User: The target is the HEAT repeat domain-containing protein from a Cloacimonadota bacterium, and the binder is a nanobody. Residues are numbered sequentially along each chain.
Target: MKKDIKEEFIHLSLRYIDGIKNGPLSRSNAACKKLRQICKVKCESDDKGHKFFSELIAHDEPAVRLWAATFLYLSDPIAATAEFQALEKLRVSHVSAFAFGSLLDIKNGNYKIIFD
Starting binder: EVQLVESGGGLVQPGGSLRLSCVGSGRTVSKYSFGWYRQAPGQEPEFLARISSDGIITYADSVKGRFTISRDLAKSTVYLQMDYLKPEDTAVYYCNAERTSLPEQAWGQGTQVTVSS

Here is the predicted structure of the unmutated complex.
Amino acid sequence: MKKDIKEEFIHLSLRYIDGIKNGPLSRSNAACKKLRQICKVKCESDDKGHKFFSELIAHDEPAVRLWAATFLYLSDPIAATAEFQALEKLRVSHVSAFAFGSLLDIKNGNYKIIFD
Amino acid sequence: EVQLVESGGGLVQPGGSLRLSCVGSGRTVSKYSFGWYRQAPGQEPEFLARISSDGIITYADSVKGRFTISRDLAKSTVYLQMDYLKPEDTAVYYCNAERTSLPEQAWGQGTQVTVSS
Repeated sequence: MKKDIKEEFIHLSLRYIDGIKNGPLSRSNAACKKLRQICKVKCESDDKGHKFFSELIAHDEPAVRLWAATFLYLSDPIAATAEFQALEKLRVSHVSAFAFGSLLDIKNGNYKIIFD
Repeated sequence: EVQLVESGGGLVQPGGSLRLSCVGSGRTVSKYSFGWYRQAPGQEPEFLARISSDGIITYADSVKGRFTISRDLAKSTVYLQMDYLKPEDTAVYYCNAERTSLPEQAWGQGTQVTVSS
């Protein structure tokens, strides 16, 4: 179900950050694997996941927005870049550091999405 | 999936040095960005250093000048040289690996560093 996949994405993003914040970090590993699978399917759709990820970058949780912005970049790099800038400014430890890294990759022309 | 194993932690006196190692499975070092983080009990992981797949290095201000990240592509290994260690550096140290631009991360199990007299 479409709502089920969006809810799953949100739940997995929260498990991702919960594993980082509270341990065990291996929980984050498992969540990342499942998130990558969902994102691959969405990025292969006709709109490259534009609608799906655009709705998710409005979410309250920074981890959800981080995952959504990462893949939104393929269809809307301006909106994704803006969200990475916003996440960096939040100064949320892991999320902001990763957003900084993504912005650096964009600046250097090294931003790549690789699903394998 | 990438697998990571940290080693090199231990007990060291203030002012001492340690070198941490992070061994990746297969040929992962050349394809991945690698980072070092540390986590004290009850705290979020703190970013320390990153080396991108193309060799660009970034340090957190808190460790700049004391910690050095490097890699050995032939050994699929990433290192963190830690000098002038302080009690405040006591934590579990983790390496992670990520494909460029993805928040997907693989974490090792961590290695304990304790700095005390």
Every structure here, and every stated effect on binding, comes from a structure prediction model and not from a laboratory test. Round one makes two substitutions in the binder's CDR3 loop, p.Ser101Thr + p.Leu102Ile. How does the pair fare against the start?

Reply: The pair is disfavored by the calculation, so the starting design remains the reference. There, binder Ser101 hydrogen-bonds to target Asp105 and to the backbone of Lys112, and packs on Tyr111. Binder Leu102 packs on target Phe71 and Ile113. The model settles on no reliable placement for the variant, so no new contacts can be read. Both replacements resemble the originals in polarity, and the contacts don't explain the loss.

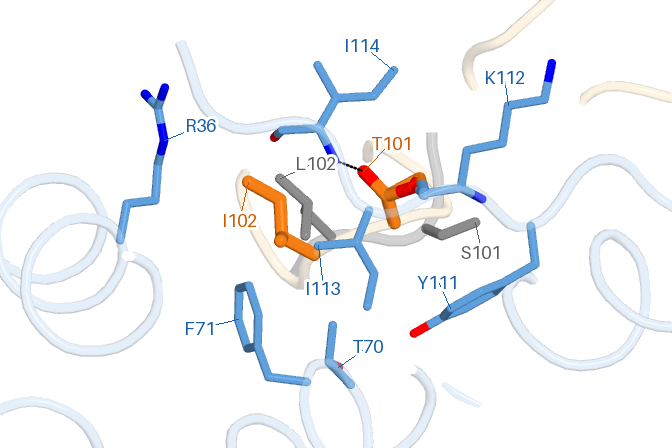
Close-up of p.Ser101Thr + p.Leu102Ile, with the old side chains in gray, the new ones in orange and target residues, including Phe71, Tyr111 and Ile113, in blue. In every panel, a dashed line is a polar contact in that particular model; the text counts only contacts that most of the models share.

User: Round two spans two loops: p.Asp54Thr in CDR2, with p.Glu98Pro + p.Ser101Asp in CDR3. What happens to this trio?

Reply: Computed binding goes down, and the reference stands. Before the change, binder Asp54 hydrogen-bonds to target Asn110, Glu98 packs on target Phe98, and Ser101 makes the polar contacts already described. The variant has no dependable pose to replace them. One likely problem is charge: Asp101 would bring a negative side chain towards target Asp105, which is also negative. The three changes arrive together, though, so their shares can't be separated.

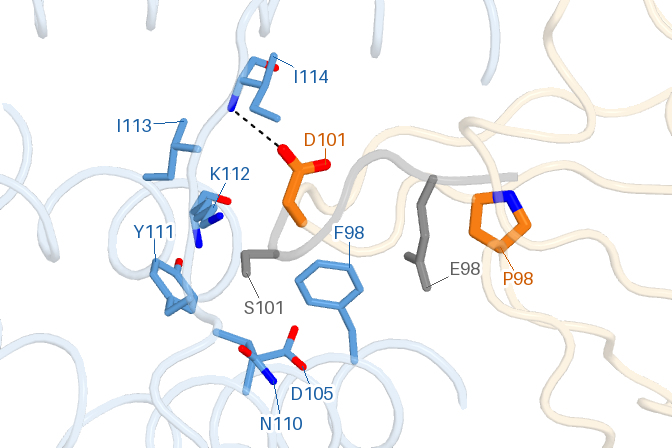
Close-up of p.Ser101Asp and p.Glu98Pro, with target residues Phe98, Asp105 and Tyr111 among those drawn.

User: Round three revisits the same positions with gentler changes: p.Asp54Gln + p.Glu98Asp + p.Ser101Thr. Does keeping polar side chains help?

Reply: Predicted affinity falls here too, and nothing is carried forward. The contacts at stake are again Asp54 with target Asn110, Glu98 with target Phe98, and Ser101 with Asp105, Tyr111 and Lys112. The modelled complex is too uncertain to show which of them survive. Glu98Asp keeps the charge but shortens the side chain, which may weaken its reach to Phe98; the other two substitutions could matter as much.

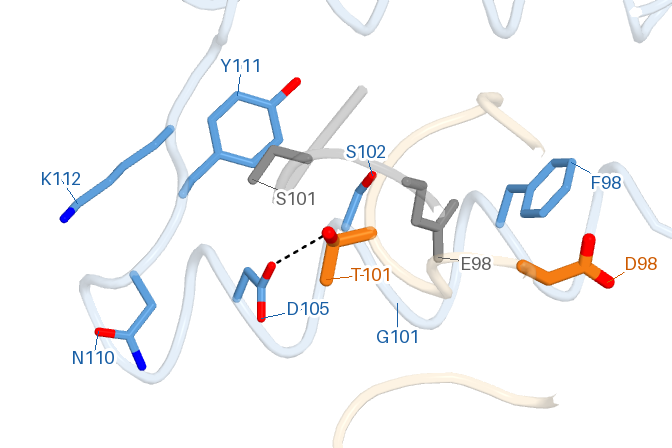
Close-up of p.Ser101Thr and p.Glu98Asp, with target residues Phe98, Asp105 and Tyr111 among those drawn.

User: Round four stays in CDR3: p.Ser101Ala + p.Pro103Phe + p.Gln105Glu. That trades a small polar residue for a smaller nonpolar one, proline for an aromatic ring, and a neutral side chain for an acidic one. The result?

Reply: This trio is strongly favored by the calculation, and all three substitutions enter the reference. Pro103 already packs on target Leu66, Trp67, Thr70 and Phe98. Phe103 keeps those neighbors and adds Tyr16, Cys32 and Phe71, while its backbone hydrogen bond moves from Tyr16 to Arg36. Ala101 gives up the serine's hydrogen bonds but packs on Tyr111 and Lys112. Glu105 keeps the bond to His94 and gains contact with Tyr16. The larger aromatic side chain probably suits this largely nonpolar patch, although the round can't credit Phe103 alone.

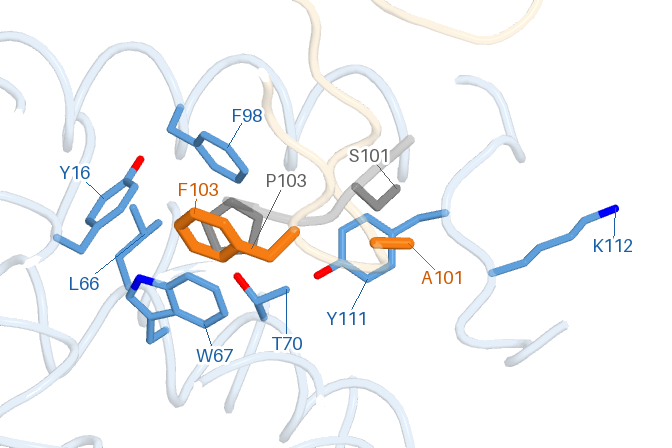
Close-up of p.Pro103Phe and p.Ser101Ala, with target residues Tyr16, Leu66, Trp67 and Phe98 among those drawn.

User: From that reference, round five takes p.Arg50Phe in CDR2 and p.Asn96Gly + p.Phe103Arg in CDR3. Can an arginine replace the new phenylalanine?

Reply: Computed binding goes down sharply, and the reference is unchanged. In it, Arg50 has only slight contact with target Gly101 and Asp105, and Asn96 only grazes His94. Phe103 has far more to lose, being packed among Tyr16, Leu66, Trp67, Phe71 and Phe98. No trustworthy pose emerges for the variant. A positive charge is probably a poor match for those mostly nonpolar neighbors, but the other two substitutions may contribute.

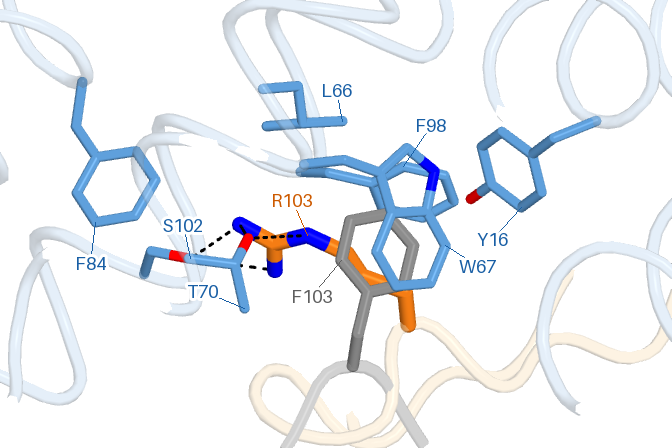
Close-up of p.Phe103Arg, with target residues Tyr16, Leu66, Trp67 and Phe98 among those drawn.

User: Round six tries p.Asp54Ser in CDR2 with p.Ala101Ser + p.Leu102Phe in CDR3. Does a bigger ring at 102 pay off?

Reply: No, predicted affinity falls a long way and the trio is dropped. Leu102 packs on target Ile113, Ile114 and Phe115, whereas Phe102 keeps only Ile114. Ser54 loses the aspartate's hydrogen bond to Asn110. Ser101 keeps its packing and even gains a bond to the backbone of Lys112, so an added bond doesn't rescue the design. Elsewhere, binder Glu104 now lies near target Asp116. Those like charges may add to the cost, alongside the lost contacts.

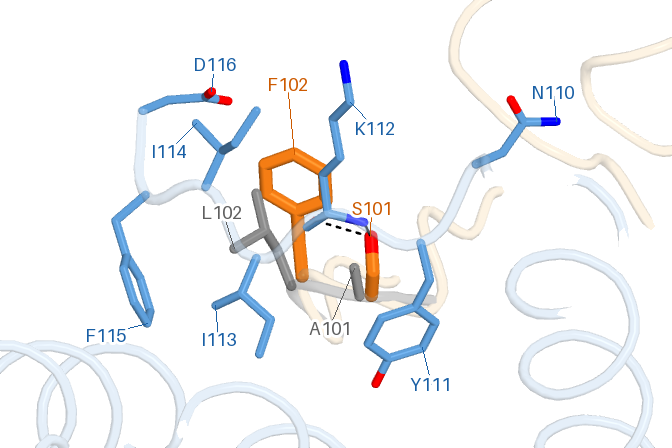
Close-up of p.Leu102Phe and p.Ala101Ser, with target residues Ile113, Ile114 and Phe115 among those drawn.

User: Round seven is confined to CDR2, with larger aromatic side chains at both sites: p.Ser53Trp + p.Thr58Tyr. What does the model make of them?

Reply: The pair is heavily disfavored by the calculation, leaving the reference in place. Ser53 sits at the edge of the interface, just touching target Asn110, while Thr58 packs on Phe100. With the variant, the model commits to no clear arrangement. Existing contacts don't explain so large a drop, and neither substitution can be singled out.

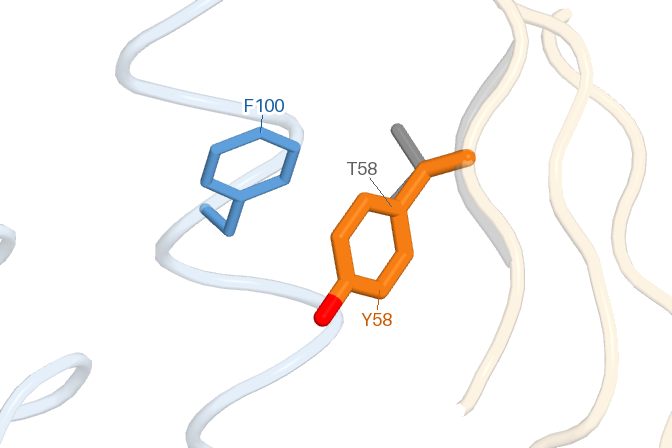
Close-up of p.Thr58Tyr, laid onto the earlier design's pose, with target residue Phe100 drawn.

User: Round eight returns to CDR3 with p.Thr100Leu + p.Glu105Arg + p.Ala106Ser. Here polarity, charge and size all shift. Which way does it go?

Reply: Computed binding goes down by a large margin, so none of these is kept. Thr100 packs on target Phe98, Ser102 and Tyr111 and hydrogen-bonds to Asp105; Leu100 packs on Thr70 and Tyr111 without that bond. Arg105 still packs on Tyr16, but swaps the glutamate's bonds to Tyr16 and His94 for one to Thr70. Position 106 stays at the margin near Asn29, and Ala101 loses its packing on Tyr111 and Lys112. Leucine's nonpolar side chain cannot replace threonine's hydrogen bond, which is one plausible part of the loss.

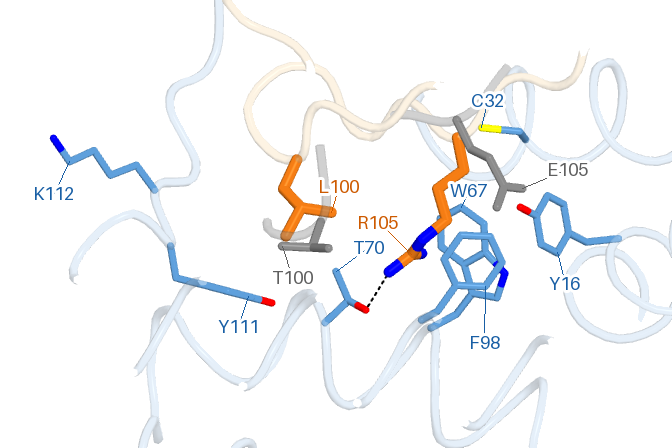
Close-up of p.Glu105Arg and p.Thr100Leu, with target residues Tyr16, Thr70, Phe98 and Tyr111 among those drawn.

User: Round nine pairs p.Ser52Trp in CDR2 with p.Leu102Gly in CDR3. One side chain grows greatly and the other disappears. Is that a fair trade?

Reply: Predicted affinity rises, and both substitutions join the reference. Ser52 has only a faint contact with target Leu104, while Trp52 packs on Phe100 and Gly101. Gly102 gives up Leu102's packing on Ile113, Ile114 and Phe115, but its backbone hydrogen-bonds to Arg36. The whole pose shifts: Ser53 now bonds to Asp105 and Glu98 to His94, while Asp54 loses Asn110. Trp52's large aromatic surface may repay some of the lost packing, though the two effects remain entangled.

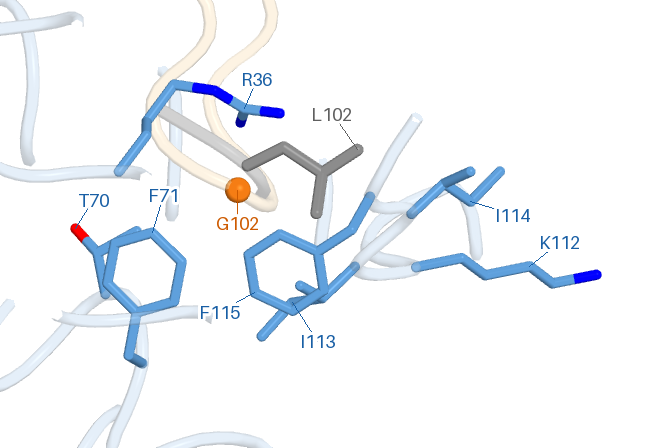
Close-up of p.Leu102Gly, with target residues Arg36, Ile113, Ile114 and Phe115 among those drawn.

User: Round ten combines p.Phe34Met in CDR1 with p.Ser53Trp in CDR2. Tryptophan is back at 53, now beside Trp52. Does the new setting suit it?

Reply: Not in this pairing: it is strongly disfavored by the calculation, and the reference holds. Phe34 has no lasting contact with the target, so its role there is unclear. Ser53 hydrogen-bonds to target Asp105. The variant yields no reliable pose, so the fate of that bond is unknown and the contacts don't account for the size of the fall.

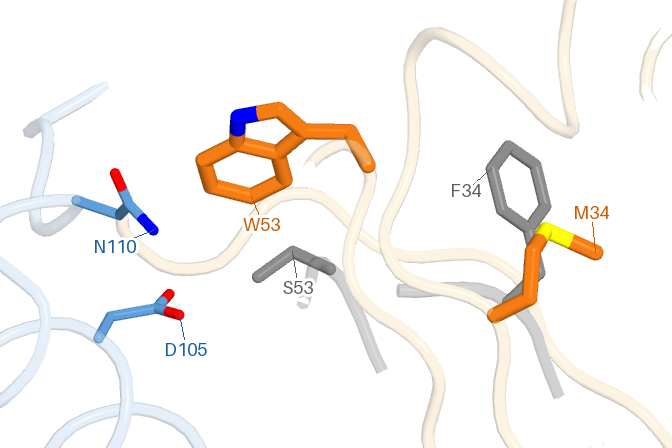
Close-up of p.Ser53Trp and p.Phe34Met, with target residues Asp105 and Asn110 drawn.

User: Round eleven tests p.Trp52Phe in CDR2 with p.Glu105Ile in CDR3. Will a smaller ring and a nonpolar side chain do?

Reply: Computed binding drops steeply, and Trp52 and Glu105 stay. Phe52 leaves target Phe100 and Gly101 for Asp105 and Asn110. Ile105 packs on Tyr16 and Ile20 but loses the hydrogen bonds to Tyr16 and His94, which a nonpolar side chain cannot make. The pose also moves, costing Ser53 its bond to Asp105. Framework residues Tyr37 and Phe47 gain packing, yet that evidently doesn't compensate in the model.

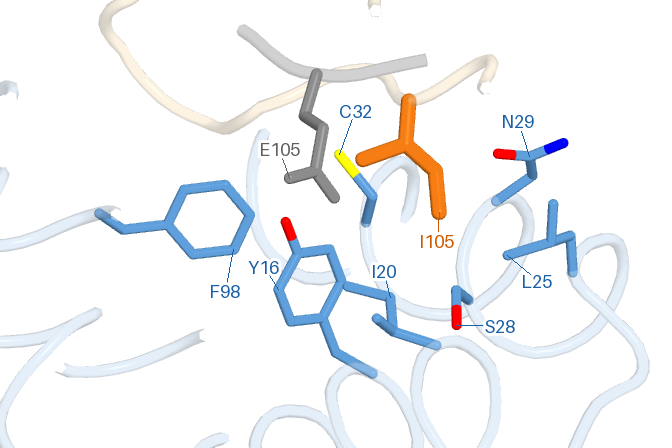
Close-up of p.Glu105Ile, with target residues Tyr16, Ile20 and Phe98 among those drawn.

User: Round twelve puts three substitutions into CDR3: p.Gly102Trp + p.Phe103Val + p.Ala106Phe. Two sites gain a ring and one loses it. How does that score?

Reply: Predicted affinity falls heavily, so the reference keeps all three of its residues. Gly102 contributes its backbone bond to target Arg36, Phe103 packs against Tyr16, Leu66, Trp67, Thr70, Phe71 and Phe98, and Ala106 merely grazes Asn29. No dependable pose shows what replaces them. Valine is smaller and lacks a ring, so it probably fills the Phe103 site less well; the bulk added at 102 and 106 could also be to blame.

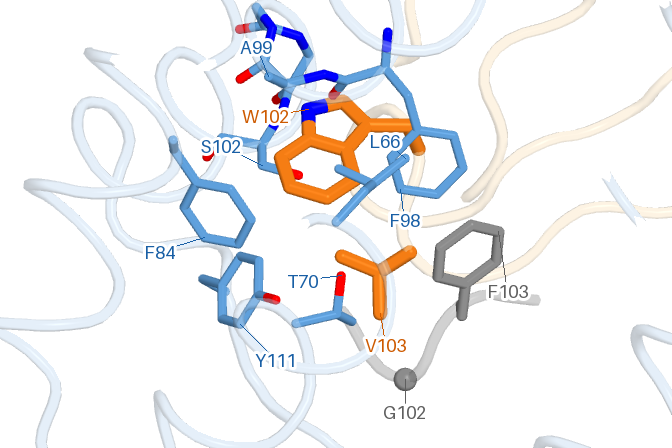
Close-up of p.Phe103Val and p.Gly102Trp, laid onto the earlier design's pose, with target residues Leu66, Phe98 and Gly101 among those drawn.

User: Round thirteen repeats p.Phe34Met + p.Ser53Trp and adds p.Glu98Ile in CDR3. Does the third substitution change the verdict?

Reply: It does: the trio is favored by the calculation, and all three become part of the reference. Trp53 keeps the hydrogen bond to target Asp105 and packs on Asn108 and Asn110. Ile98 gives up glutamate's bond to His94 but still packs on target Phe98. Met34 makes no steady contact. Since round ten differs only in lacking Ile98, this comparison isolates its benefit in the presence of the other two. A nonpolar side chain plausibly suits Phe98 better than a charged one.

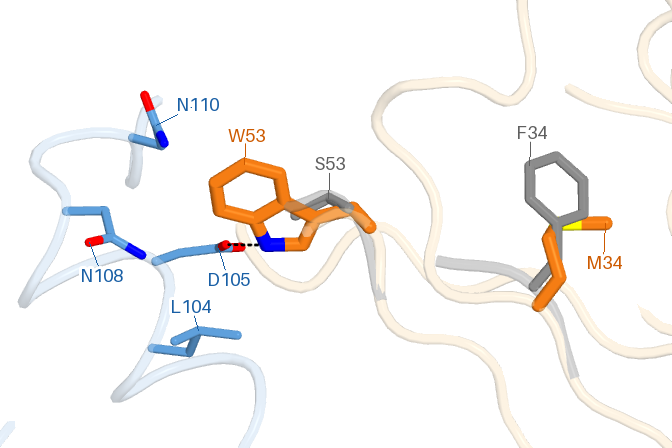
Close-up of p.Ser53Trp and p.Phe34Met, with target residues Leu104, Asp105, Asn108 and Asn110 drawn.

User: Round fourteen restores two starting residues in CDR3 and puts an acid at 98: p.Ile98Asp + p.Ala101Ser + p.Phe103Pro. Does the improved background tolerate that?

Reply: It doesn't; computed binding goes down greatly and the reference is retained. At stake are Ile98's packing on target Phe98, Ala101's on Tyr111 and Lys112, and Phe103's broad packing around Trp67. The variant's pose is too uncertain to trace each loss. Replacing two nonpolar contacts with a charged residue and a smaller one is a reasonable suspect, with no way to divide the blame.

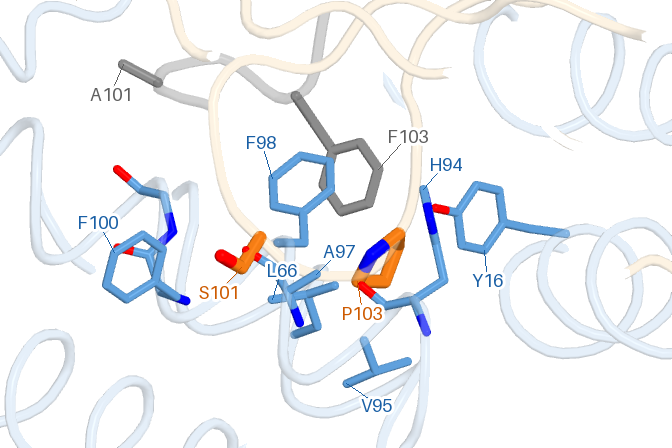
Close-up of p.Phe103Pro and p.Ala101Ser, laid onto the earlier design's pose, with target residues Tyr16, Leu66 and Phe98 among those drawn.

User: Round fifteen offers p.Thr100Ser + p.Ala101Pro + p.Phe103Leu, all in CDR3. Serine keeps the hydroxyl and leucine stays nonpolar. Is that enough?

Reply: Apparently not, as predicted affinity falls far below the reference, which is kept. Thr100 packs on target Phe98, Gly101 and Ser102 and bonds to Asp105; Ala101 and Phe103 hold their usual neighbors. The model gives no firm placement for the replacements. Leu103 lacks the aromatic ring that sits among Tyr16, Trp67, Phe71 and Phe98, a possible weakness, but the proline at 101 could be just as costly.

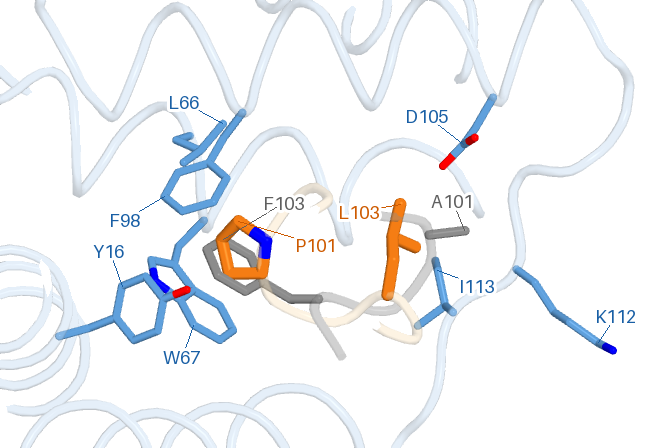
Close-up of p.Phe103Leu and p.Ala101Pro, with target residues Tyr16, Trp67, Phe98 and Lys112 among those drawn.

User: Round sixteen keeps a ring at 103 but adds a hydroxyl: p.Asn96Leu + p.Ile98Glu + p.Phe103Tyr, again in CDR3. Where does this land?

Reply: Strongly disfavored by the calculation, with no change to the reference. Asn96 only brushes target His94, whereas Ile98 packs on Phe98 and Phe103 fills the site around Trp67. No trustworthy variant pose is available. Glu98 returns a charge to a site facing an aromatic residue, which may hurt, but this round can't separate it from Tyr103 or Leu96.

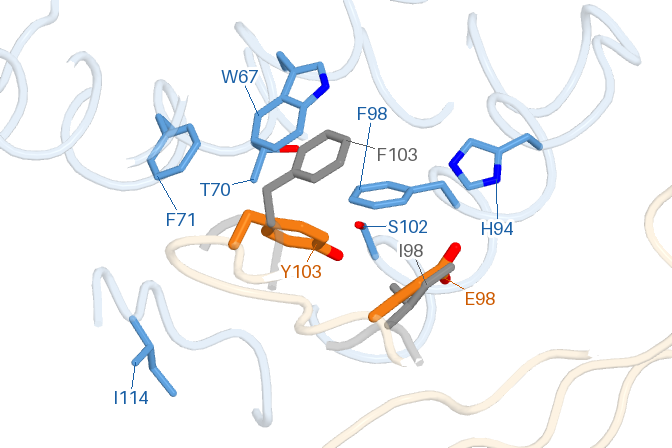
Close-up of p.Phe103Tyr and p.Ile98Glu, with target residues Trp67, Phe71, His94 and Phe98 among those drawn.

User: Round seventeen tries Tyr103 with different CDR3 partners: p.Thr100Val + p.Gly102Ser + p.Phe103Tyr. Does it do better in this company?

Reply: Computed binding again goes down by a wide margin, and the reference stays as it was. Tyr103 keeps all of Phe103's packing and adds hydrogen bonds to target Tyr16 and Trp67. Ser102 keeps the backbone bond to Arg36 and gains one to the backbone of Ile114. Val100 still packs nearby but loses threonine's bond to Asp105, since its side chain is nonpolar. That loss may matter, but the contacts as a whole don't explain so large a drop.

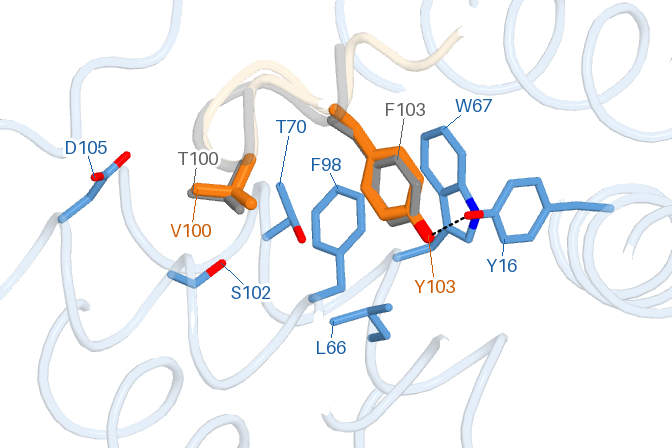
Close-up of p.Phe103Tyr and p.Thr100Val, with target residues Tyr16, Trp67, Phe98 and Asp105 among those drawn.

User: Which design is the overall best, then?

Reply: The round thirteen design, whose computed binding is far above the start's. It carries Met34, Trp52, Trp53, Ile98, Ala101, Gly102, Phe103 and Glu105, and the model is confident in its interface.
Best design: EVQLVESGGGLVQPGGSLRLSCVGSGRTVSKYSMGWYRQAPGQEPEFLARIWWDGIITYADSVKGRFTISRDLAKSTVYLQMDYLKPEDTAVYYCNAIRTAGFEEAWGQGTQVTVSS

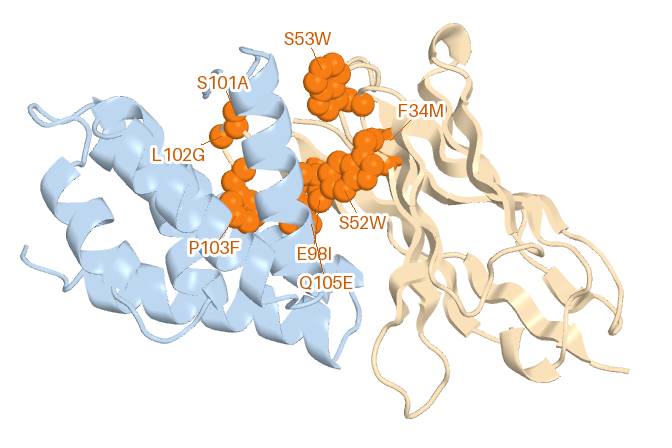
The whole complex, with the target in pale blue, the binder in pale orange and the side chains that differ from the start as orange spheres.

User: What does this target want from a binder?

Reply: The predictions favor a CDR3 centered on a large aromatic residue at 103, set among target Tyr16, Leu66, Trp67, Thr70, Phe71 and Phe98. Phenylalanine is the best choice seen; arginine, valine, leucine, proline and tyrosine all appear in losing combinations, though never alone.

Around it, position 98 favors a nonpolar side chain against target Phe98, and isoleucine there has the clearest support. Thr100 is best kept for its packing and its bond to Asp105. Small Ala101 fits beside Tyr111 and Lys112, Gly102 offers a backbone bond to Arg36, and Glu105 bonds to Tyr16 and His94. Alternatives at these sites lose, but always in company.

In CDR2, tryptophan at 52 suits Phe100 and Gly101, while tryptophan at 53 reaches Asp105, Asn108 and Asn110. Trp53 wins only alongside Ile98, so its value depends on context. Framework residues Tyr37, Gln39, Pro45, Tyr94 and Trp107 support the edge around Asn22, Leu25 and His94.

What to avoid, as far as the predictions go, is charge at 98 or 103 in the improved design, and loss of the polar contacts made by Thr100 and Glu105. Extra hydrogen bonds are no guarantee either: Tyr103 gains some, and its design still falls.